Client: The target is a glutaredoxin family protein from Burkholderiaceae: MTKVASLTLYGRVWCHLCEDMRAALEPLLAEFGAQVTVIDVDTDPLLEARYNERVPVLVCDGVELCHYHFDEVRVRAALAAHATLAS

The starting antibody Fv is: VH: QVQLKQSGPGLVQPSQSLSITCTVSGFSLTRYSIHWVRQSPGKGLEWLGVIRRIGRTYYNTPFTSRLSINKDNSKSQVFFKMNSLQSNDTAIYYCARRDHNYDDDSDYWGQGTLVTVSA VL: DILLTQSPVILSVSPGERVSFSCRASQSIDNDLHWYQQRTNGSPRLLIKYASESVDGIPSRFSGSGSGTDFTLSINSVESEDIADYYCQQTDDVIYTFGAGTKLELK

Predicted structure:
């Protein structure tokens, strides 16, 4: 059973902010041994309606960490909290 | 080379319908939403509605009963239809691709269609 | 629907002056507020996105600030080409809305 932090990134194709957030996230995923699931909100009518034009959104444990722009401080804090619990 | 070209009538009789076709090039309607906005001397800019890339539509509240937006992705065309026009519907009507969170140069507008509804 | 109230209705200034345009939302819209310029006989032109983010091709004299309900567009040194109507627009809701606009004119 893995205790690796798992994040969800809600985004769209053809989205520069989504690409930027994913790129900013990758070093922290590597540092903490974490993973991300990328969801295209246009594949689900409920997600499309919920997120509207409000993408990207990065979520951990059902809690939004940031949207539009990457917030390294909040993301790092969330990942660090998971690492403490896993140890 | 993103372009939006509008066609449709410029003079409309009261109570009749307005139809405008927005033909797009340089991008796919499966990847971008198309918005409709009008401008009149009395109300300035007024957002009318949108057709999202997946085909879902949203209309501004005053227009929900008389506005319909449809598209044909394979023909790169968006169809705007508004019924029951009155003189206060006289305006310039625009279709636009608006990409505020995807691209630094995010606004592309059609040339506008001046619609005059005779009194 | 989210109401945007722009003030003042008209701004009259001399070239080189700093001006500010106000937009107030009827509820919090986070930073989902955008500013448009429309010159006579022209199409609307995006000036500022997400309250304060610059747009390629827009002169640096334009800037935006605010979040939540109170937003400001500023021109730090007005030029004659800035004569236009200015609109704020919110995209926080699926139904977008514009403010009624502020007209900028020269004294």
């Amino acid at each position: 059973m893995t205790k690796v932090a798992s994040l969800t990134l809600y985004g769209r194709v053809w989205c520069h902010l989504c690409e930027d957030m994913r790129a900013a996230l990758e070093p922290l995923l590597a540092e903490f041994g974490a993973q991300v699931t990328v969801i295209d909100v246009d594949t689900d009518p409920l997600l499309e309606a919920r997120y509207n034009e409000r993408v990207p959104v990065l979520v951990c444990d059902g809690v939004e960490l940031c949207h539009y722009h990457f917030d390294e401080v909040r993301v790092r804090a969330a990942l660090a909290a998971h690492a403490t619990l896993a140890s | 080379q993103v372009q939006l070209k509008q066609s449709g009538p410029g003079l409309v009789q009261p109570s009749q319908s307005l139809s405008i076709t927005c033909t797009v090039s340089g991008f796919s309607l499966t990847r971008y939403s198309i918005h409709w906005v009008r401008q009149s001397p009395g109300k300035g800019l007024e957002w009318l509605g949108v057709i999202r890339r997946i085909g879902r539509t949203y209309y501004n509240t005053p227009f929900t009963s008389r506005l319909s937006i449809n598209k044909d992705n394979s023909k790169s065309q968006v169809f705007f239809k508004m019924n029951s026009l009155q003189s206060n519907d006289t305006a310039i009507y625009y279709c636009a691709r608006r990409d505020h969170n995807y691209d630094d140069d995010s606004d592309y507008w059609g040339q506008g269609t001046l619609v005059t509804v005779s009194a | 629907d989210i109401l945007l109230t722009q003030s003042p209705v008209i701004l009259s200034v001399s070239p080189g002056e700093r001006v500010s345009f106000s937009c107030r939302a009827s509820q919090s819209i986070d930073n989902d507020l955008h500013w448009y310029q429309q010159r006579t006989n022209g199409s609307p032109r995006l000036l500022i996105k997400y309250a304060s983010e610059s747009v390629d091709g827009i002169p640096s004299r334009f800037s935006g600030s605010g979040s939540g309900t109170d937003f400001t567009l500023s021109i730090n040194s007005v030029e004659s080409e800035d004569i236009a109507d200015y609109y704020c627009q919110q995209t926080d809701d699926v139904i977008y809305t514009f403010g009624a606009g502020t007209k900028l004119e020269l004294k």

Where do they meet?

Consultant: The structures, and the binding verdicts drawn from them, are computed rather than measured. Numbering is sequential along each chain. Antibody residues carry HC or LC, for heavy or light chain; all others are the target's.

The second HC binding loop faces an acidic patch around Asp42 and Glu48, while the first touches Trp14. The third reaches Arg12, Cys15 and the backbone of Glu53 and Val55. The LC covers His67, Tyr68 and His69.

Client: Changing HC arginine 53 to glutamine and HC isoleucine 54 to asparagine would impair recognition. True?

Consultant: True, recognition is predicted to suffer, so the start remains the working design. HC Arg53 makes a salt bridge with Asp42 and a hydrogen bond to the Val13 backbone, while HC Ile54 rests against Asp42 and Glu48. The variant cannot be placed reliably, so blaming the loss of those contacts is only an inference.

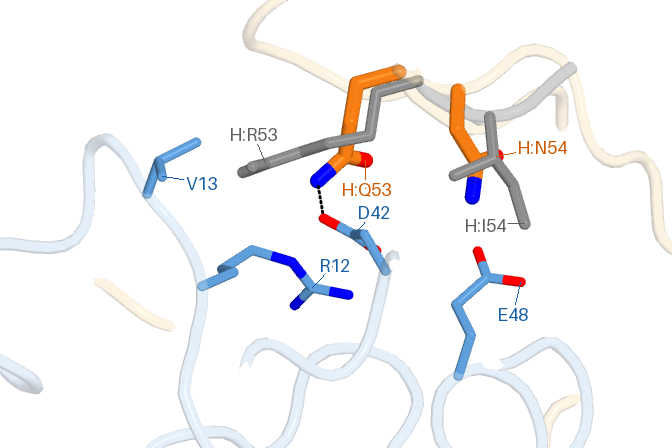
HC arginine 53 to glutamine and isoleucine 54 to asparagine, with old side chains gray, new ones orange, and target Arg12, Val13, Asp42 and Glu48 blue. Throughout, dashed lines are the polar contacts of just the one model drawn; only those that persist from model to model count as bonds in the text.

Client: Does HC asparagine 101 to histidine, with LC tyrosine 50 to proline, make a weaker binder?

Consultant: No, a stronger one by prediction, and both replacements are kept. HC His101 retains the hydrogen bond to the Glu53 backbone, lies against that residue, and trades the Val55 bond for one with Leu17. LC Pro50 still touches Tyr68. Nearby, LC Asn31 gains a bond to His67 and LC Asp32 a salt bridge with target Arg54, perhaps outweighing a new approach of LC Asp30 to like-charged Glu64.

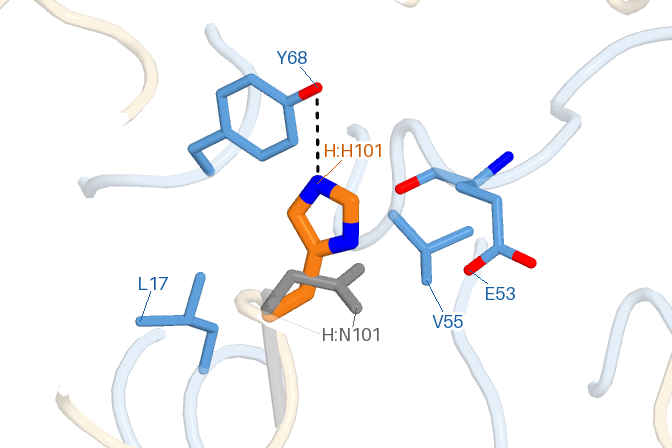
HC asparagine 101 to histidine, with target Leu17, Glu53 and Val55.

Client: Is binding impaired by HC arginine 52 to lysine plus HC isoleucine 54 to arginine?

Consultant: Not at all; modelled binding is enhanced, and both carry forward. HC Lys52 keeps the Asn52 hydrogen bond and Glu53 salt bridge, giving up the bridge to Glu48. HC Arg54 touches Asp42 as isoleucine does, but leaves Glu48. Extra positive charge plausibly suits this acidic patch, though neither replacement is isolated.

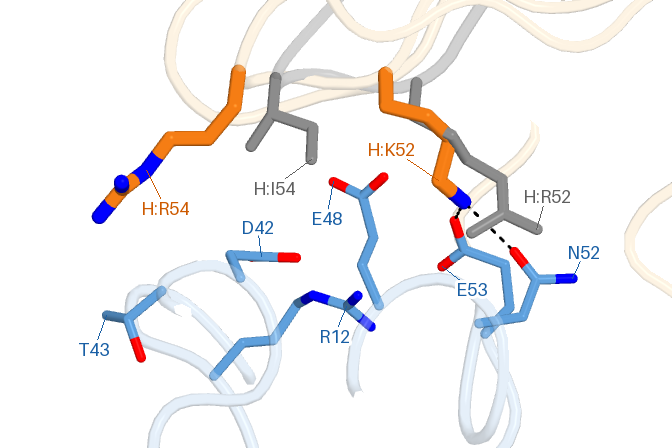
HC arginine 52 to lysine and isoleucine 54 to arginine, with target Asp42, Glu48, Asn52 and Glu53.

Client: What's the likely effect of HC arginine 31 to tyrosine with LC glutamate 53 to glutamine?

Consultant: Likely no real change, so neither is adopted. Either side chain at HC 31 leans on Trp14. LC Gln53 lets go of His69, while HC Tyr32 picks up Trp14, possibly compensating.

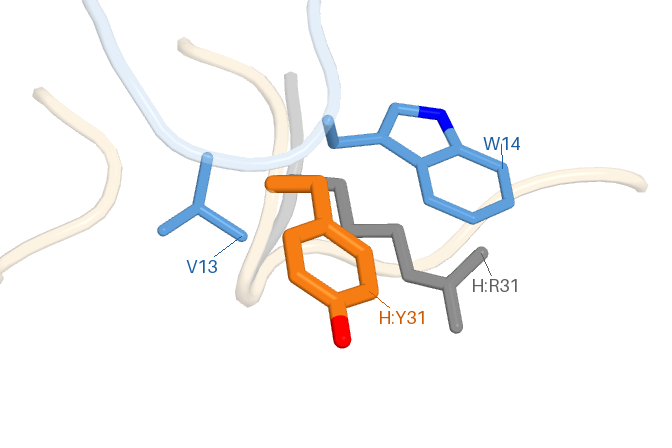
HC arginine 31 to tyrosine, with target Val13 and Trp14.

Client: Are HC arginine 53 to glutamine, arginine 54 to isoleucine and tyrosine 102 to serine likely to harm binding together?

Consultant: Yes, likely very harmful; the working design stays. HC Gln53 loses the Asp42 salt bridge and Val13 bond, and HC Ile54 touches Asp42 without offering a charge. HC Ser102 exchanges contacts with Arg12, Trp14 and Cys15 for a backbone bond to His16. Removing two positive charges beside the acidic patch is a plausible cause.

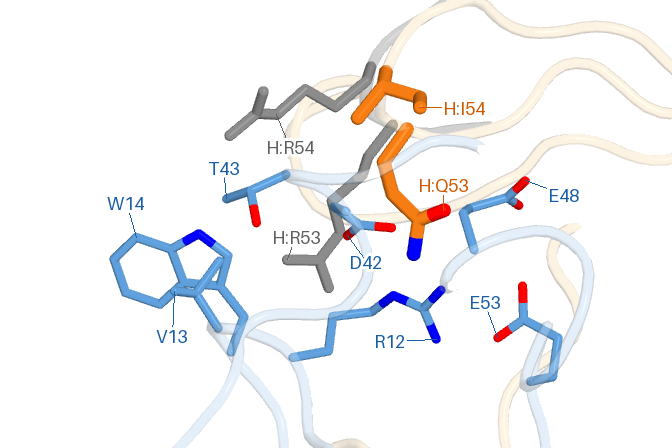
HC arginine 53 to glutamine and arginine 54 to isoleucine, with target Arg12, Val13 and Asp42.

Client: Where does a variant with HC lysine 52 to arginine and HC histidine 101 to asparagine stand against the working design?

Consultant: Far behind in predicted binding, so it is dropped. HC Arg52 contacts Glu48 and Asn52 but lacks lysine's bridge to Glu53. HC Asn101 sits against Arg12, Cys15 and Val55 without histidine's hydrogen bonds to Arg12 and Glu53. Both positions thus release Glu53, which may matter even though LC Tyr96 now reaches it.

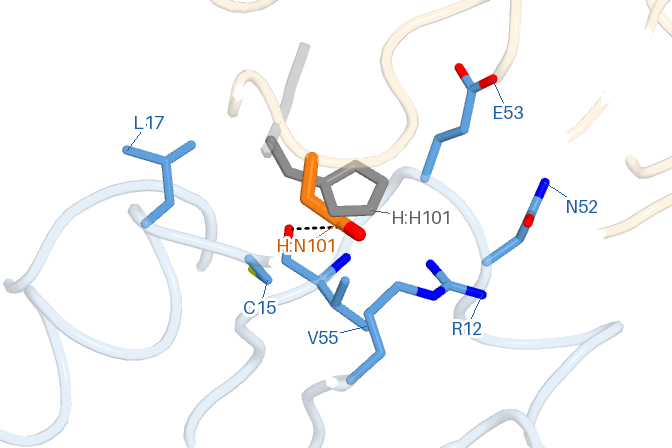
HC histidine 101 to asparagine, with target Arg12, Cys15, Glu53 and Val55.

Client: HC arginine 53 to leucine, HC arginine 56 to tyrosine and LC asparagine 31 to valine would impair recognition. True?

Consultant: True, the predicted loss is large, and none is kept. HC Leu53 and HC Tyr56 still touch Asp42 and Pro45 respectively, but cannot form the arginines' salt bridges to Asp42 and Glu48. LC Val31 loses the His67 hydrogen bond. Nonpolar contact seems a poor substitute for these polar pairings.

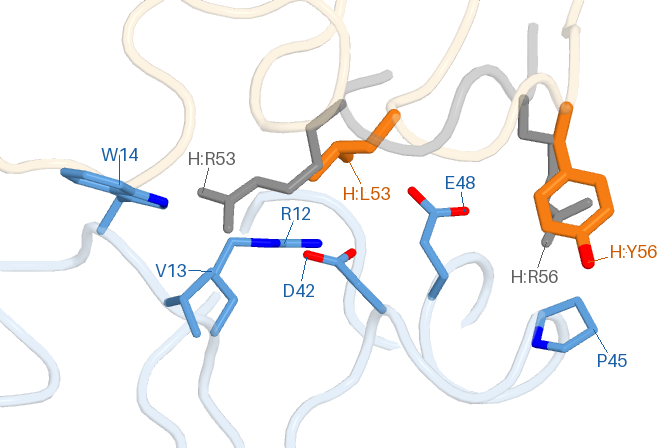
HC arginine 56 to tyrosine and arginine 53 to leucine, with target Asp42, Pro45 and Glu48.

Client: Do HC tyrosine 58 to threonine, LC asparagine 31 to valine and LC aspartate 32 to isoleucine make a weaker binder?

Consultant: Yes, much weaker as modelled, so the working design holds. HC Thr58 loses tyrosine's hydrogen bond to Glu48. Both new LC side chains settle against Tyr68, but the hydrogen bonds to His67 and Tyr68 disappear, as does the salt bridge with target Arg54. HC Lys52 also loses its Glu53 bridge, so the blame may be shared.

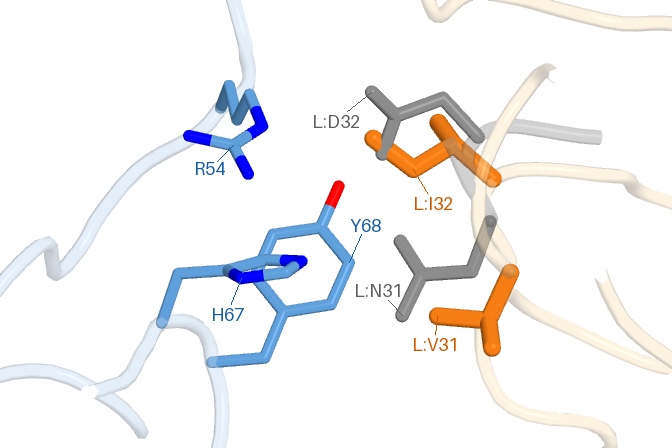
LC aspartate 32 to isoleucine and asparagine 31 to valine, with target Arg54, His67 and Tyr68.

Client: Is binding impaired by HC aspartate 104 to glutamate with LC aspartate 92 to glutamate?

Consultant: No, it's predicted to be preserved, and neither is adopted. HC 104 goes from grazing His16 and Leu17 to no lasting contact. The longer LC Glu92 turns a glancing contact with target Arg54 into a salt bridge, without evident benefit.

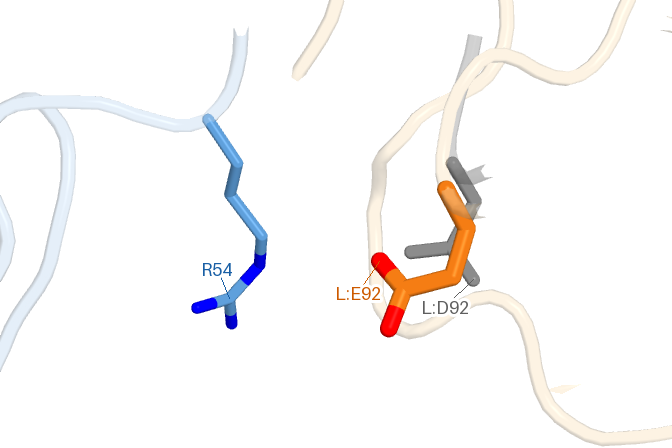
LC aspartate 92 to glutamate, with target Arg54.

Client: What's the likely effect of HC isoleucine 34 to valine, tyrosine 102 to serine and aspartate 107 to glutamate?

Consultant: Likely a gain in binding, and all three join the working design. The contacts don't readily explain it. HC 34 and HC 107 have no stable target contact before or after. HC Ser102 gives up Arg12, Trp14 and Cys15 and only brushes His16, while HC Tyr58 gains packing against Glu48. This does suggest that the earlier serine-containing variant suffers mainly from losing its arginines.

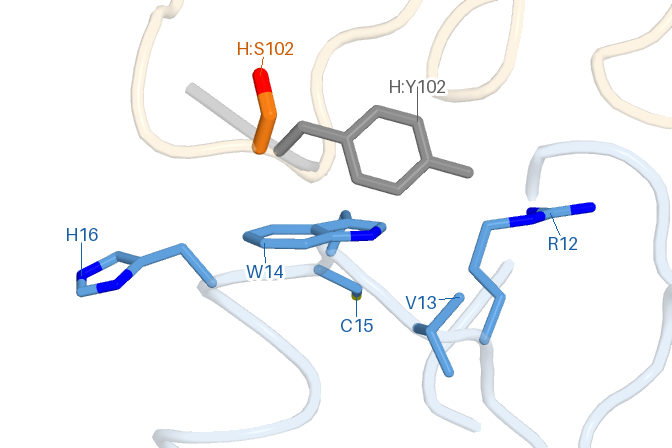
HC tyrosine 102 to serine, with target Arg12, Trp14, Cys15 and His16.

Client: Is HC arginine 56 to serine, with LC proline 50 to arginine, likely to be harmful?

Consultant: Yes, likely harmful to binding, so both are set aside. HC Ser56 hydrogen-bonds to Glu48 but loses arginine's salt bridge and its packing against Pro45 and Glu48. LC Arg50 touches Tyr68 as proline does, making the HC replacement the likelier cause.

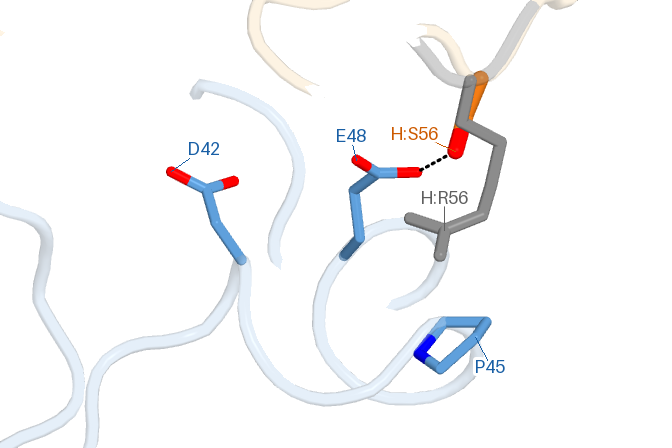
HC arginine 56 to serine, with target Pro45 and Glu48.

Client: Where does a variant with HC histidine 101 to asparagine, HC aspartate 103 to proline and LC aspartate 92 to tyrosine stand?

Consultant: Level in computed binding with the working design, which stays. HC Asn101 bonds to His16 and the backbone of Glu53 and Val55, apparently standing in for histidine's network. HC Pro103 trades His16 for Trp14, LC Tyr92 gains contact with target Arg54, and HC Arg54 loses a salt bridge with Asp40. Gains and losses may cancel.

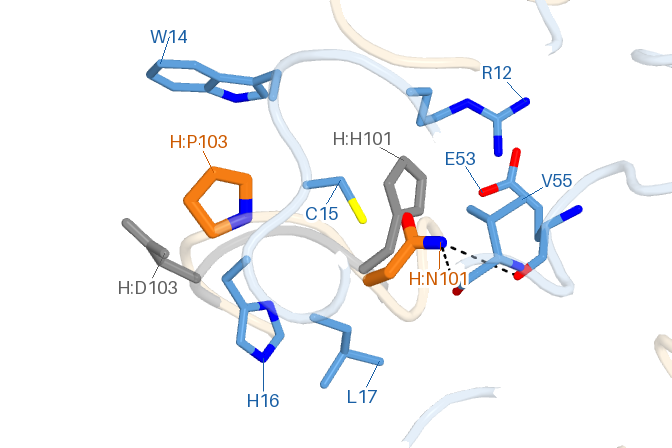
HC histidine 101 to asparagine and aspartate 103 to proline, with target Trp14, His16, Glu53 and Val55.

Client: HC arginine 56 to lysine with LC tyrosine 96 to lysine would impair recognition. True?

Consultant: True, a severe loss is expected, and neither is kept. Despite its charge, HC Lys56 only skims Glu48, losing the salt bridge and Pro45 contact. LC Lys96 preserves the Asn52 hydrogen bond, but HC Lys52 loses its Glu53 bridge. Arginine's reach and broad charged tip may matter at HC 56, though the LC replacement could contribute.

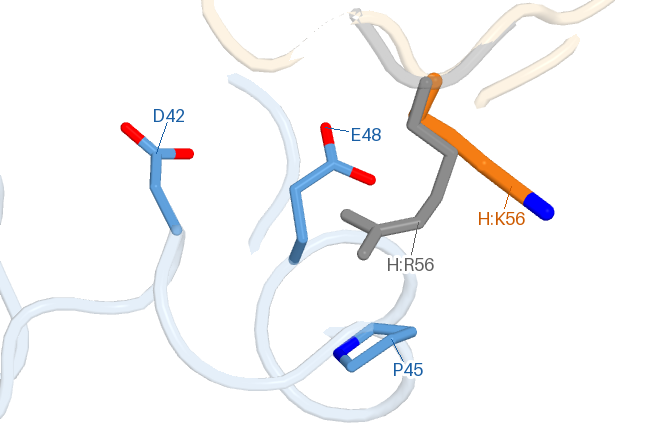
HC arginine 56 to lysine, with target Pro45 and Glu48.

Client: Do HC arginine 56 to alanine and HC tyrosine 58 to glycine make a weaker binder?

Consultant: Yes, far weaker by prediction, so both are discarded. HC Ala56 scarcely reaches Glu48, and HC Gly58 has no side chain to meet Glu48 or Ala49. Stripping a salt bridge, a hydrogen bond and packing from this helix probably costs more than HC Lys52 recovers by switching its bridge to Glu48.

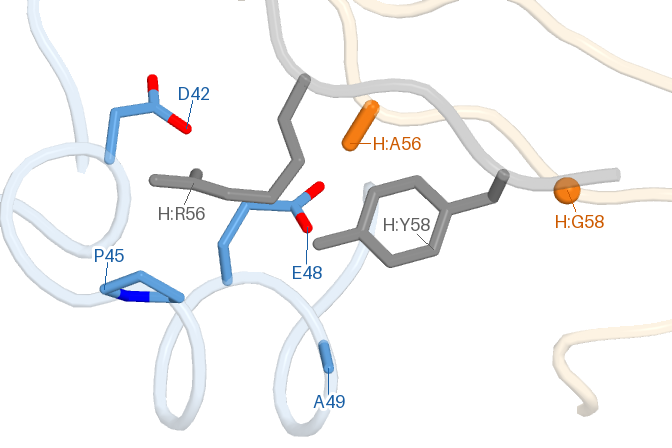
HC arginine 56 to alanine and tyrosine 58 to glycine, with target Pro45, Glu48 and Ala49.

Client: Is binding impaired by HC serine 33 to proline with HC histidine 101 to aspartate?

Consultant: No, modelled binding is preserved, and the working design is unchanged. HC 33 hardly meets Glu53 either way. HC Asp101 loses histidine's Arg12 and Glu53 contacts but still touches Cys15 and bonds to the backbone of His16 and Leu17. HC Arg53 loses its Val13 bond and gains a Glu53 bridge, perhaps balancing the exchange.

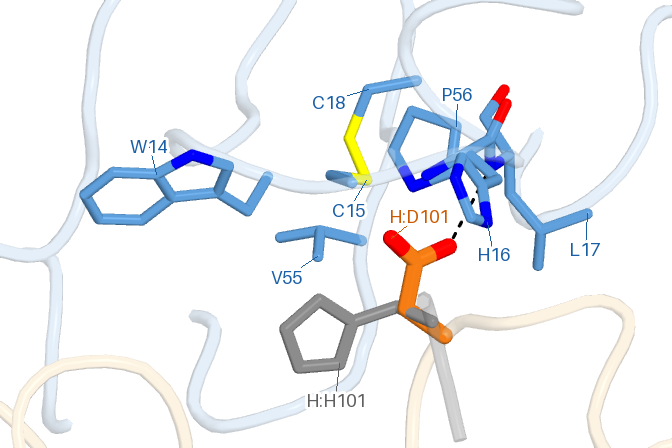
HC histidine 101 to aspartate, with target Cys15, His16 and Leu17.

Client: Which design comes out best overall?

Consultant: The one carrying HC Val34, Lys52, Arg54, His101, Ser102 and Glu107, plus LC Pro50. It is predicted to bind far better than the start, with moderate confidence in the interface.

Its sequence is: VH: QVQLKQSGPGLVQPSQSLSITCTVSGFSLTRYSVHWVRQSPGKGLEWLGVIKRRGRTYYNTPFTSRLSINKDNSKSQVFFKMNSLQSNDTAIYYCARRDHHSDDDSEYWGQGTLVTVSA VL: DILLTQSPVILSVSPGERVSFSCRASQSIDNDLHWYQQRTNGSPRLLIKPASESVDGIPSRFSGSGSGTDFTLSINSVESEDIADYYCQQTDDVIYTFGAGTKLELK

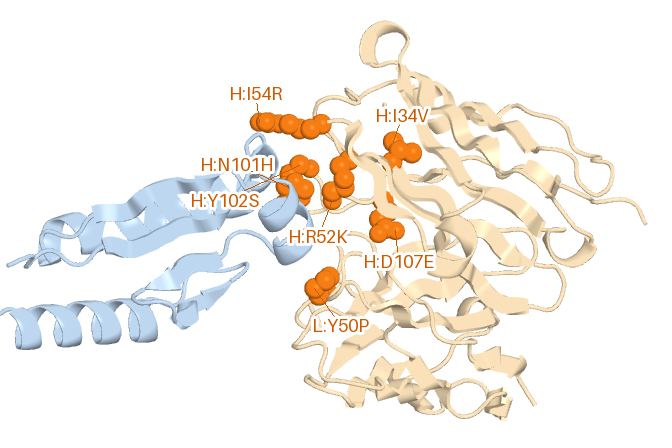
The final complex, with the target pale blue, the binder pale orange and side chains differing from the start as orange spheres.

Client: What does this target want from a binder?

Consultant: The predictions favor a positively charged second HC loop against the target's acids: HC Lys52 at Glu53, HC Arg53 at Asp42, HC Arg54 at Asp40, and HC Arg56 at Glu48, supported by the ring and hydroxyl of HC Tyr58. They favor a polar residue at HC 101; histidine serves, while asparagine and aspartate hold level in some combinations. Polar LC Asn31 and acidic LC Asp32 suit target His67, Tyr68 and Arg54. Neither HC 102 nor LC 50 needs an aromatic ring.

They argue against neutral residues at HC 53, replacing HC Arg56 even with lysine, shrinking HC Tyr58, or making LC 31 and LC 32 hydrophobic. Since every variant combines replacements, each of these preferences remains an inference.